# Fitting a helical minibinder to an invasin domain

This site on the invasin domain 3-containing protein of Escherichia albertii poses a largely polar problem. Its strands and loops present carboxylates, hydroxyls and exposed backbone, with only a few aromatic rings, so a binder must compensate for the water it displaces.

Target sequence: MSLNSAITLDRTEYAAGEPITVTVTLRDAQGNAVPDGAALLSGSSVTVEGADGPSGSWTGTDGTYTATWRAQTAGDDYHAALKLAGWSENKWSDTYIIRASEPVSQ

Starting binder, 75 residues: MSRRERETREERARRAERENNRLQSKMREANRIEARMPARLARMMRRRERRYLDMPGVTHEEAIERLLEDLRRAA

All structures here are modelled, and every effect on binding is predicted by evaluating those models rather than measured.

The binder's first helix runs along the target from S42 to P54. Its second faces target E49, D76 and D77 and ends beside W92, while the following loop and the start of helix 3 meet target K83. Both chains initially have a glutamate at position 49. Each variant is built on and compared with the reference, the best design so far.

## 1. D54S

D54S is predicted to destabilize the complex severely. At the end of helix 2, binder D54 hydrogen-bonds to target N90 and W92 and rests against the indole. With serine, the binder cannot be placed reliably. The shorter side chain may fail to reach those partners, and the starting design remains the reference.

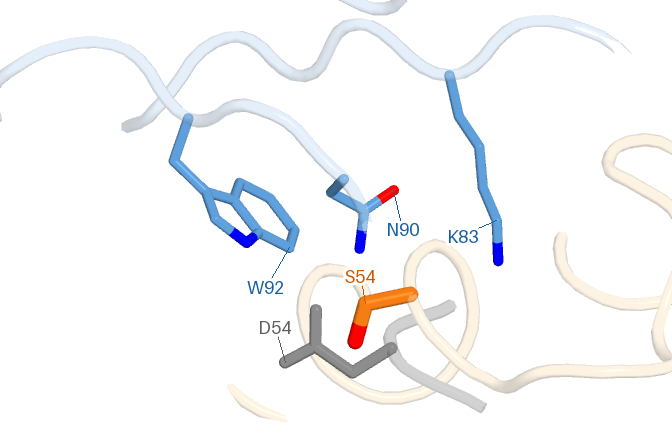
D54S laid onto the reference pose near target K83, N90 and W92, with the old side chain gray, the new one orange and target residues blue. Dashes in these pictures mark polar contacts in a single prediction; a bond that most other predictions lack is treated as absent in the text.

## 2. H60S

A large destabilization is predicted for H60S. From helix 3, binder H60 hydrogen-bonds to the backbone of target S45 and K83 and nestles against V46, T47 and A81. The variant has no dependable binding mode, plausibly because serine cannot bridge these segments as the imidazole does.

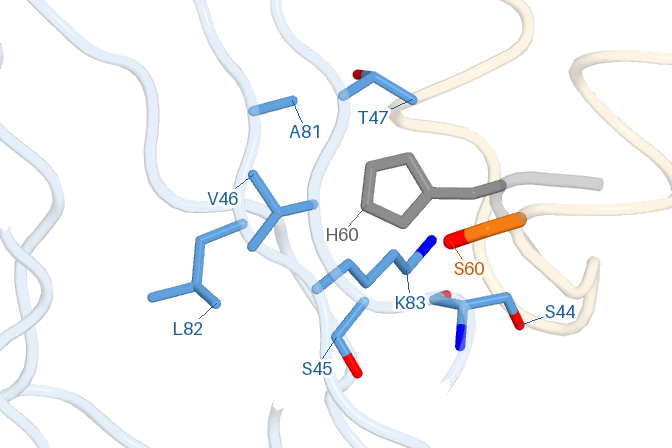
H60S superimposed on the reference pose, with target S45, V46, T47, A81 and K83.

## 3. S25E

S25E is predicted to stabilize the complex and enters the reference. Neither side chain at this helix 1 position keeps a contact with the target. Elsewhere, binder E19 gains a backbone hydrogen bond to target S44 and binder N31 meets target Q72, while binder A16 leaves target S42. The benefit may be indirect, since glutamate favors a helix more than serine does.

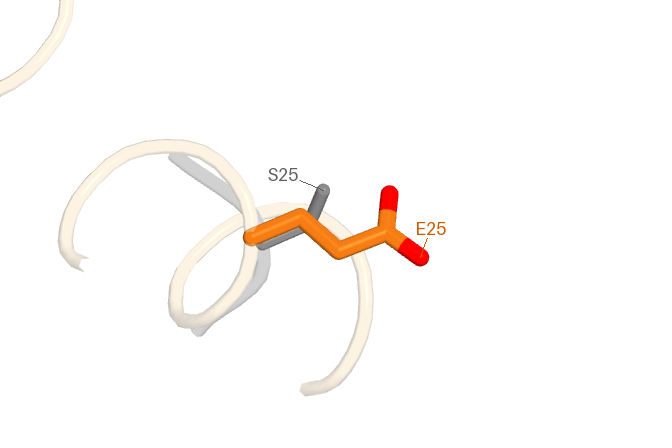
S25E, with no target residue near enough to be drawn.

## 4. H60S and E61I

Together, H60S and E61I strongly destabilize the predicted complex. The histidine's links to the backbone of target S45 and K83 are removed again, and no reliable placement emerges. Binder E61, its neighbor on helix 3, has no persistent target contact to lose. H60S is damaging enough alone that the isoleucine's effect cannot be read.

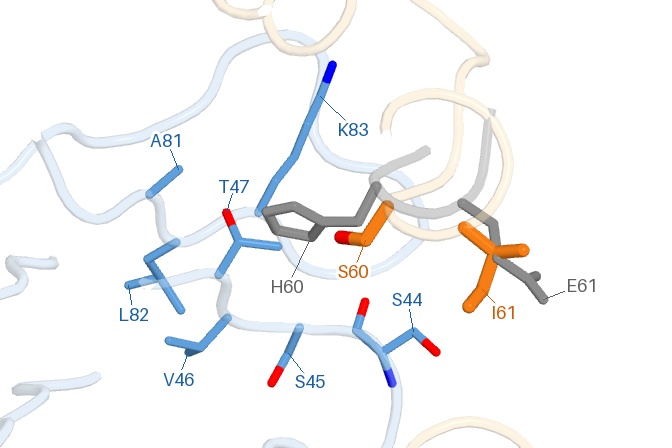
H60S and E61I laid onto the reference pose, near target S44 to T47 and A81 to K83.

## 5. M27G and E49K

The pair M27G and E49K is predicted to stabilize the complex, so both join S25E in the reference. On helix 2, binder E49 sits uncomfortably near target E49, and lysine turns that repulsion into a salt bridge. On helix 1, glycine gives up the methionine's contact with target T47, and binder Q24 shifts its hydrogen bond from the backbone of target V46 to that of G53. Charge reversal looks the likelier source of the gain, though this variant cannot separate the mutations.

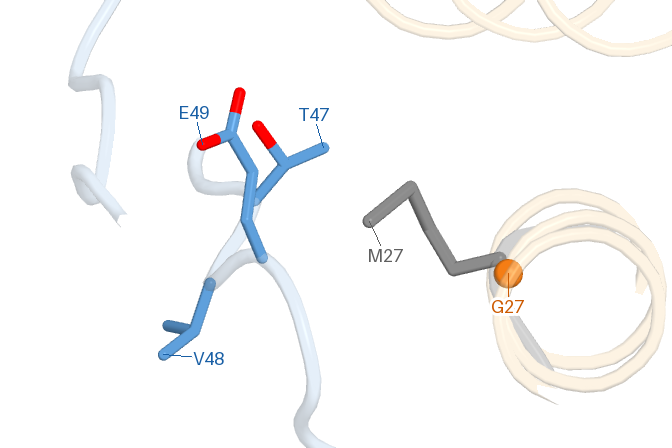
M27G beside target T47, V48 and E49.

## 6. N31L

With N31L, the complex is predicted to be far less stable. The amide of binder N31, on helix 1, hydrogen-bonds to target Q72 and the backbone of G50 and A51. Leucine lies against target G50 and T73 but cannot replace those bonds, and binder Q24 also loses its bond to target G53. Covering polar backbone without satisfying it probably explains the cost.

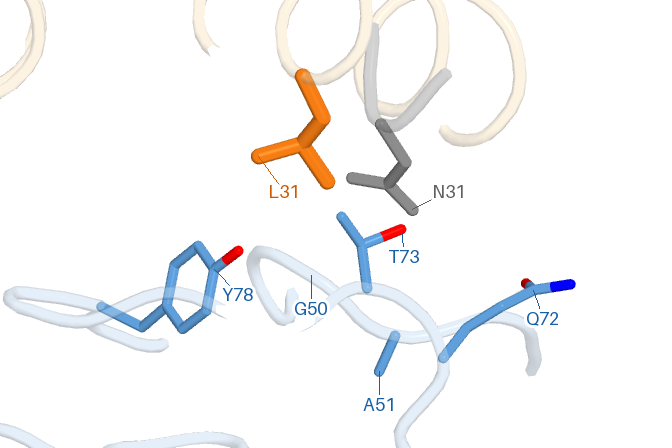
N31L among target G50, A51, Q72, T73 and Y78.

## 7. R50I

R50I brings a sharp predicted destabilization. Binder R50 extends from helix 2 to form salt bridges with target E49 and D77, bond to the D77 backbone and lean on H79 and W92. Isoleucine has neither the charge nor the reach, which may be why the variant finds no convincing orientation.

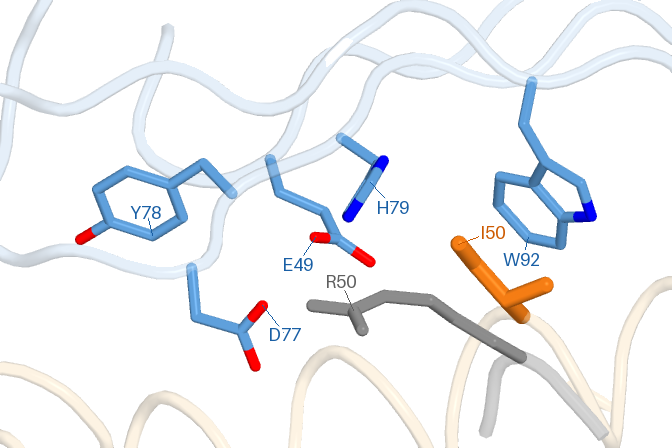
R50I overlaid on the reference pose, with target E49, D77, H79 and W92.

## 8. E34W and G57Y

Combining E34W with G57Y is predicted to destabilize the complex greatly. Binder E34, on helix 1, has no lasting target contact, and loop residue G57 only grazes target K83 and W87. With both aromatics, the binder's placement becomes uncertain. Lost contacts do not explain this; the loop may need glycine's flexibility, but either mutation could be responsible.

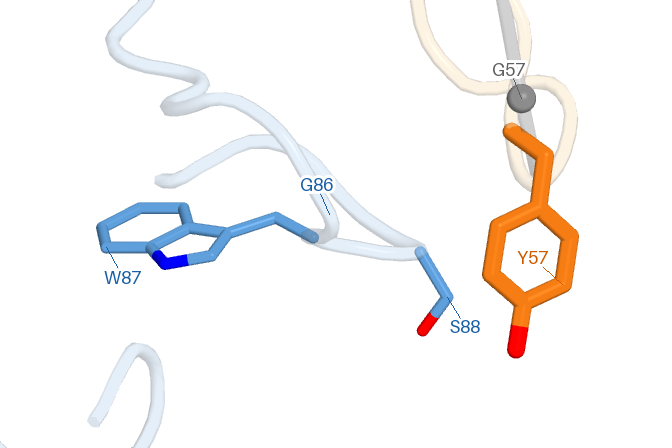
G57Y near target G86, W87 and S88.

## 9. R46A

The truncation R46A is expected to destabilize the complex heavily. Binder R46, on helix 2, pairs with target E49, contacts Y78 and hydrogen-bonds to the D76 backbone. A methyl group cannot span these partners, and the variant yields no trustworthy arrangement, suggesting that this arginine helps anchor the helix.

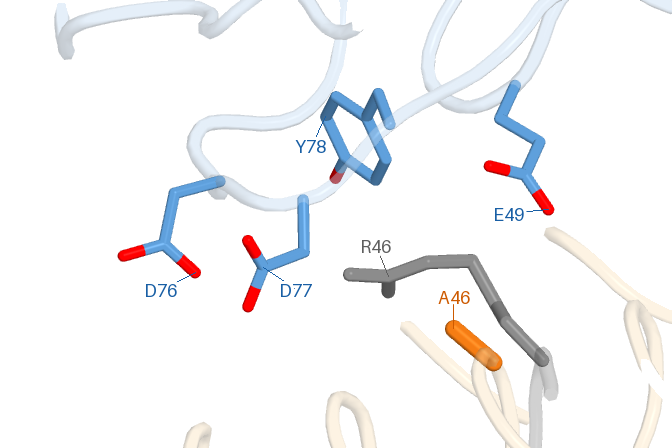
R46A facing target E49, D76, D77 and Y78.

## 10. R47K

R47K leaves predicted stability essentially unchanged, and the reference keeps its arginine. The salt bridge from this helix 2 position to target D77 fades to a marginal contact with lysine. That bridge seems dispensable, perhaps because binder R50 also engages the same carboxylate.

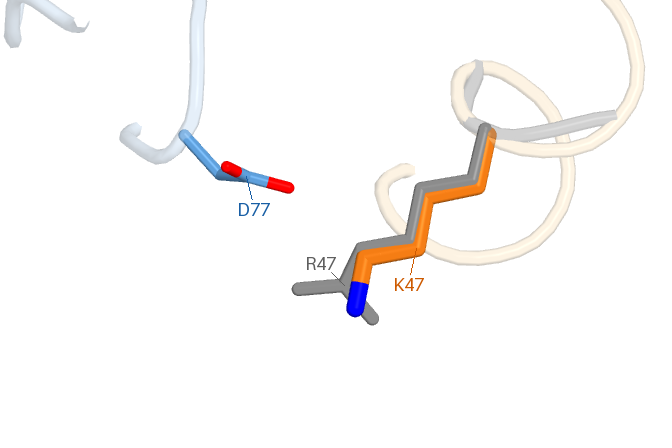
R47K next to target D77.

## 11. L23E and D54L

Pairing L23E with D54L destabilizes the modelled complex by a wide margin. Binder L23, on helix 1, covers target S44 and T47, while binder D54 hydrogen-bonds to target W92. The variant cannot be positioned with confidence. Burying a new charge and removing a hydrogen-bond acceptor could each be costly, and their shares are unresolved.

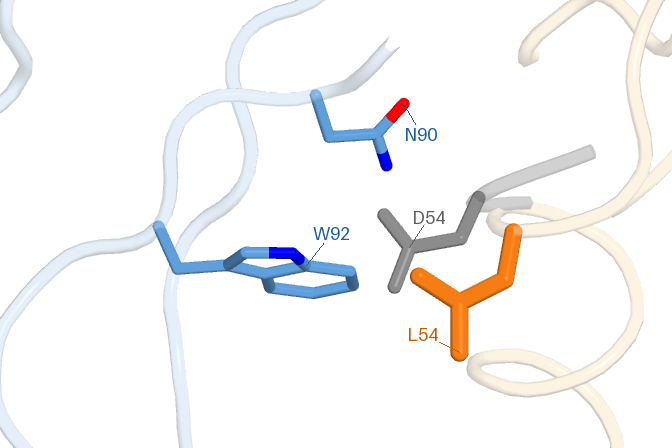
D54L beside target N90 and W92.

## 12. G27M

The reversion G27M is predicted to stabilize the complex and is carried forward. Where glycine offers no sustained contact, methionine lies across target T47 and E49. Binder Q24 returns its hydrogen bond from target G53 to the V46 backbone, and binder N20 settles against target S44. The new reference differs from variant 3 only by E49K, so the lysine earns the credit for variant 5, apparently outweighing the cost of glycine.

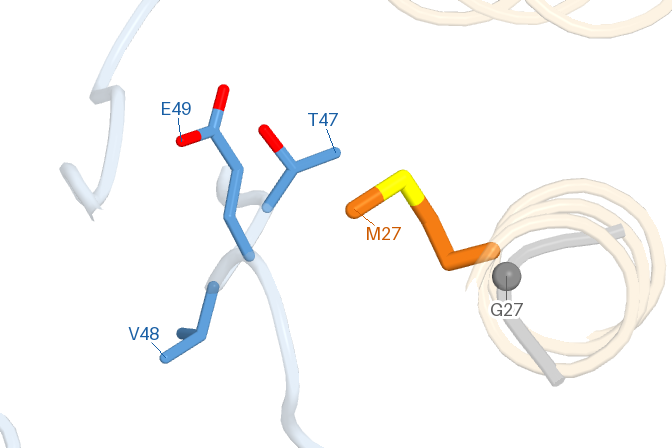
G27M alongside target T47, V48 and E49.

## 13. E19D and D54N

E19D with D54N is predicted to destabilize the complex markedly. On helix 1, binder D19 loses the backbone hydrogen bond that E19 makes to target S44. Binder N54 keeps the interactions with target W92 and adds a bond to N90. Other contacts appear, including a salt bridge from binder R46 to target D76, but binder M27 leaves target E49 and binder N31 loosens from target Q72 and T73. Poorer seating of helix 1 may be the cause, though neither mutation is tested alone.

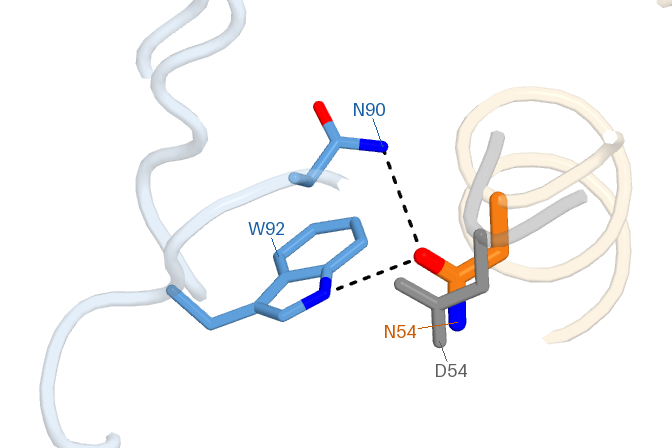
D54N with target N90 and W92.

## 14. N31H and R43Y

A steep loss of predicted stability follows from N31H and R43Y. Histidine gives up the asparagine's bonds to target G50, A51 and Q72 and merely brushes T73. On helix 2, tyrosine forfeits the salt bridge to target D76 and hardly reaches D77. Binder E19, N20 and Q24 lose contacts too, and gains at binder L53 and H60 evidently do not compensate. Either mutation could dominate.

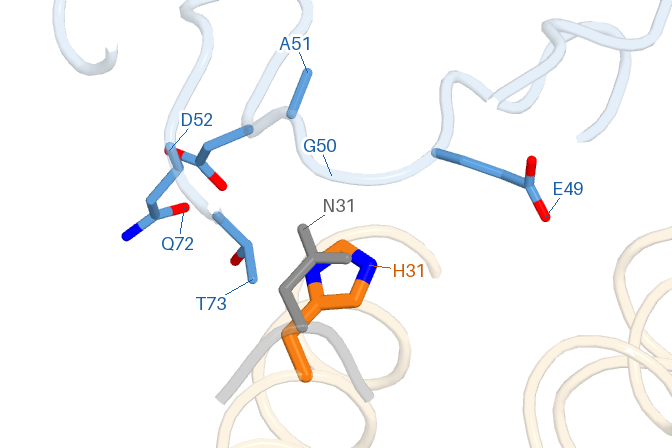
N31H near target G50, A51, Q72 and T73.

## 15. K49Y and D54Y

K49Y and D54Y together are predicted to destabilize the complex, clearly but not drastically. Binder Y49 trades the salt bridge for packing against target E49 and a hydrogen bond to T47. Binder Y54 loses target W92 and only skims K83, S88 and N90. The new contacts of Y49 may soften the losses.

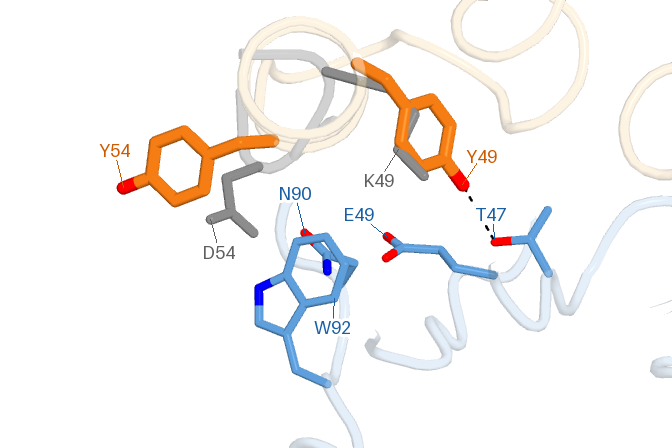
K49Y and D54Y with target T47, E49, N90 and W92.

## 16. K49E and P56M

For K49E with P56M, the prediction is a strongly destabilized complex. Binder position 49 again puts a negative charge beside target E49, and binder E19, N20 and M27 shed contacts. In the loop, methionine meets target S88 more fully than proline does. Renewed repulsion fits the earlier results, although losing proline's rigidity may contribute.

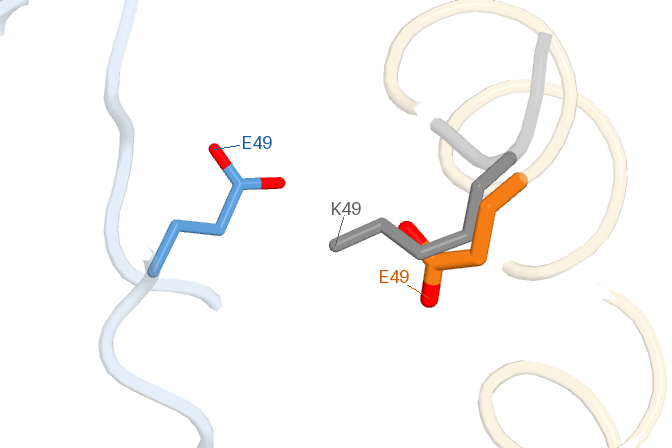
Binder K49E opposite target E49.

## 17. E19D and Q24W

E19D plus Q24W is predicted to destabilize the complex severely. Tryptophan spreads from helix 1 over target T47, V48, G53 and W69 but sacrifices glutamine's hydrogen bond to the V46 backbone. Binder D19 again loses the bond to target S44, and binder N31 loses its bond to target G50. Extra packing seems not to repay the polar losses, though E19D, also present in variant 13, may carry much of the penalty.

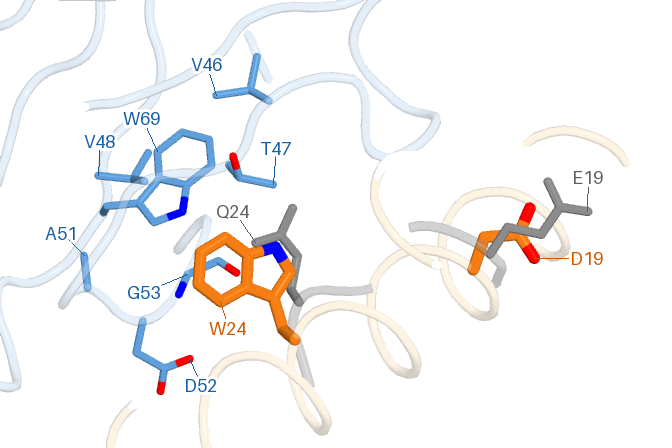
Q24W and E19D, with target V46, T47, V48, G53 and W69.

## The resulting design

The best design is variant 12, which carries S25E and E49K and is predicted to form a far more stable complex than the starting binder, with a confidently modelled interface.

Final sequence: MSRRERETREERARRAERENNRLQEKMREANRIEARMPARLARMMRRRKRRYLDMPGVTHEEAIERLLEDLRRAA

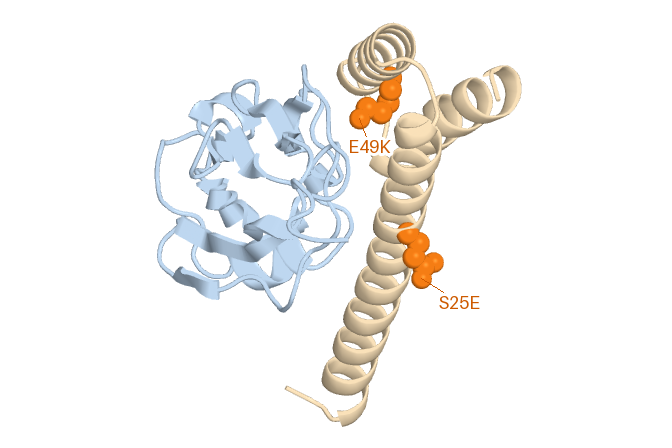
The whole final complex, with the target pale blue, the binder pale orange and the side chains changed by S25E and E49K as orange spheres.

## What this target wants

The predictions favor long, positive side chains on helix 2 facing target E49, D76 and D77: arginine at binder positions 46 and 50, and lysine rather than glutamate at 49. Position 47 accepts either arginine or lysine.

Around that charged center, they favor polar groups that satisfy exposed target backbone, notably binder H60 and N31, and probably Q24. Methionine at binder position 27 supplies useful packing over target T47, and glutamate at 25 seems to help indirectly. Aspartate is preferred at binder position 54, beside target W92, although only serine is tested there in isolation.

The changes to avoid are shortening these anchors, placing negative charge against target E49 and exchanging a hydrogen-bonding side chain for hydrophobic bulk. Every variant that adds an aromatic ring is predicted to be less stable, but each carries paired mutations, so that warning is less specific.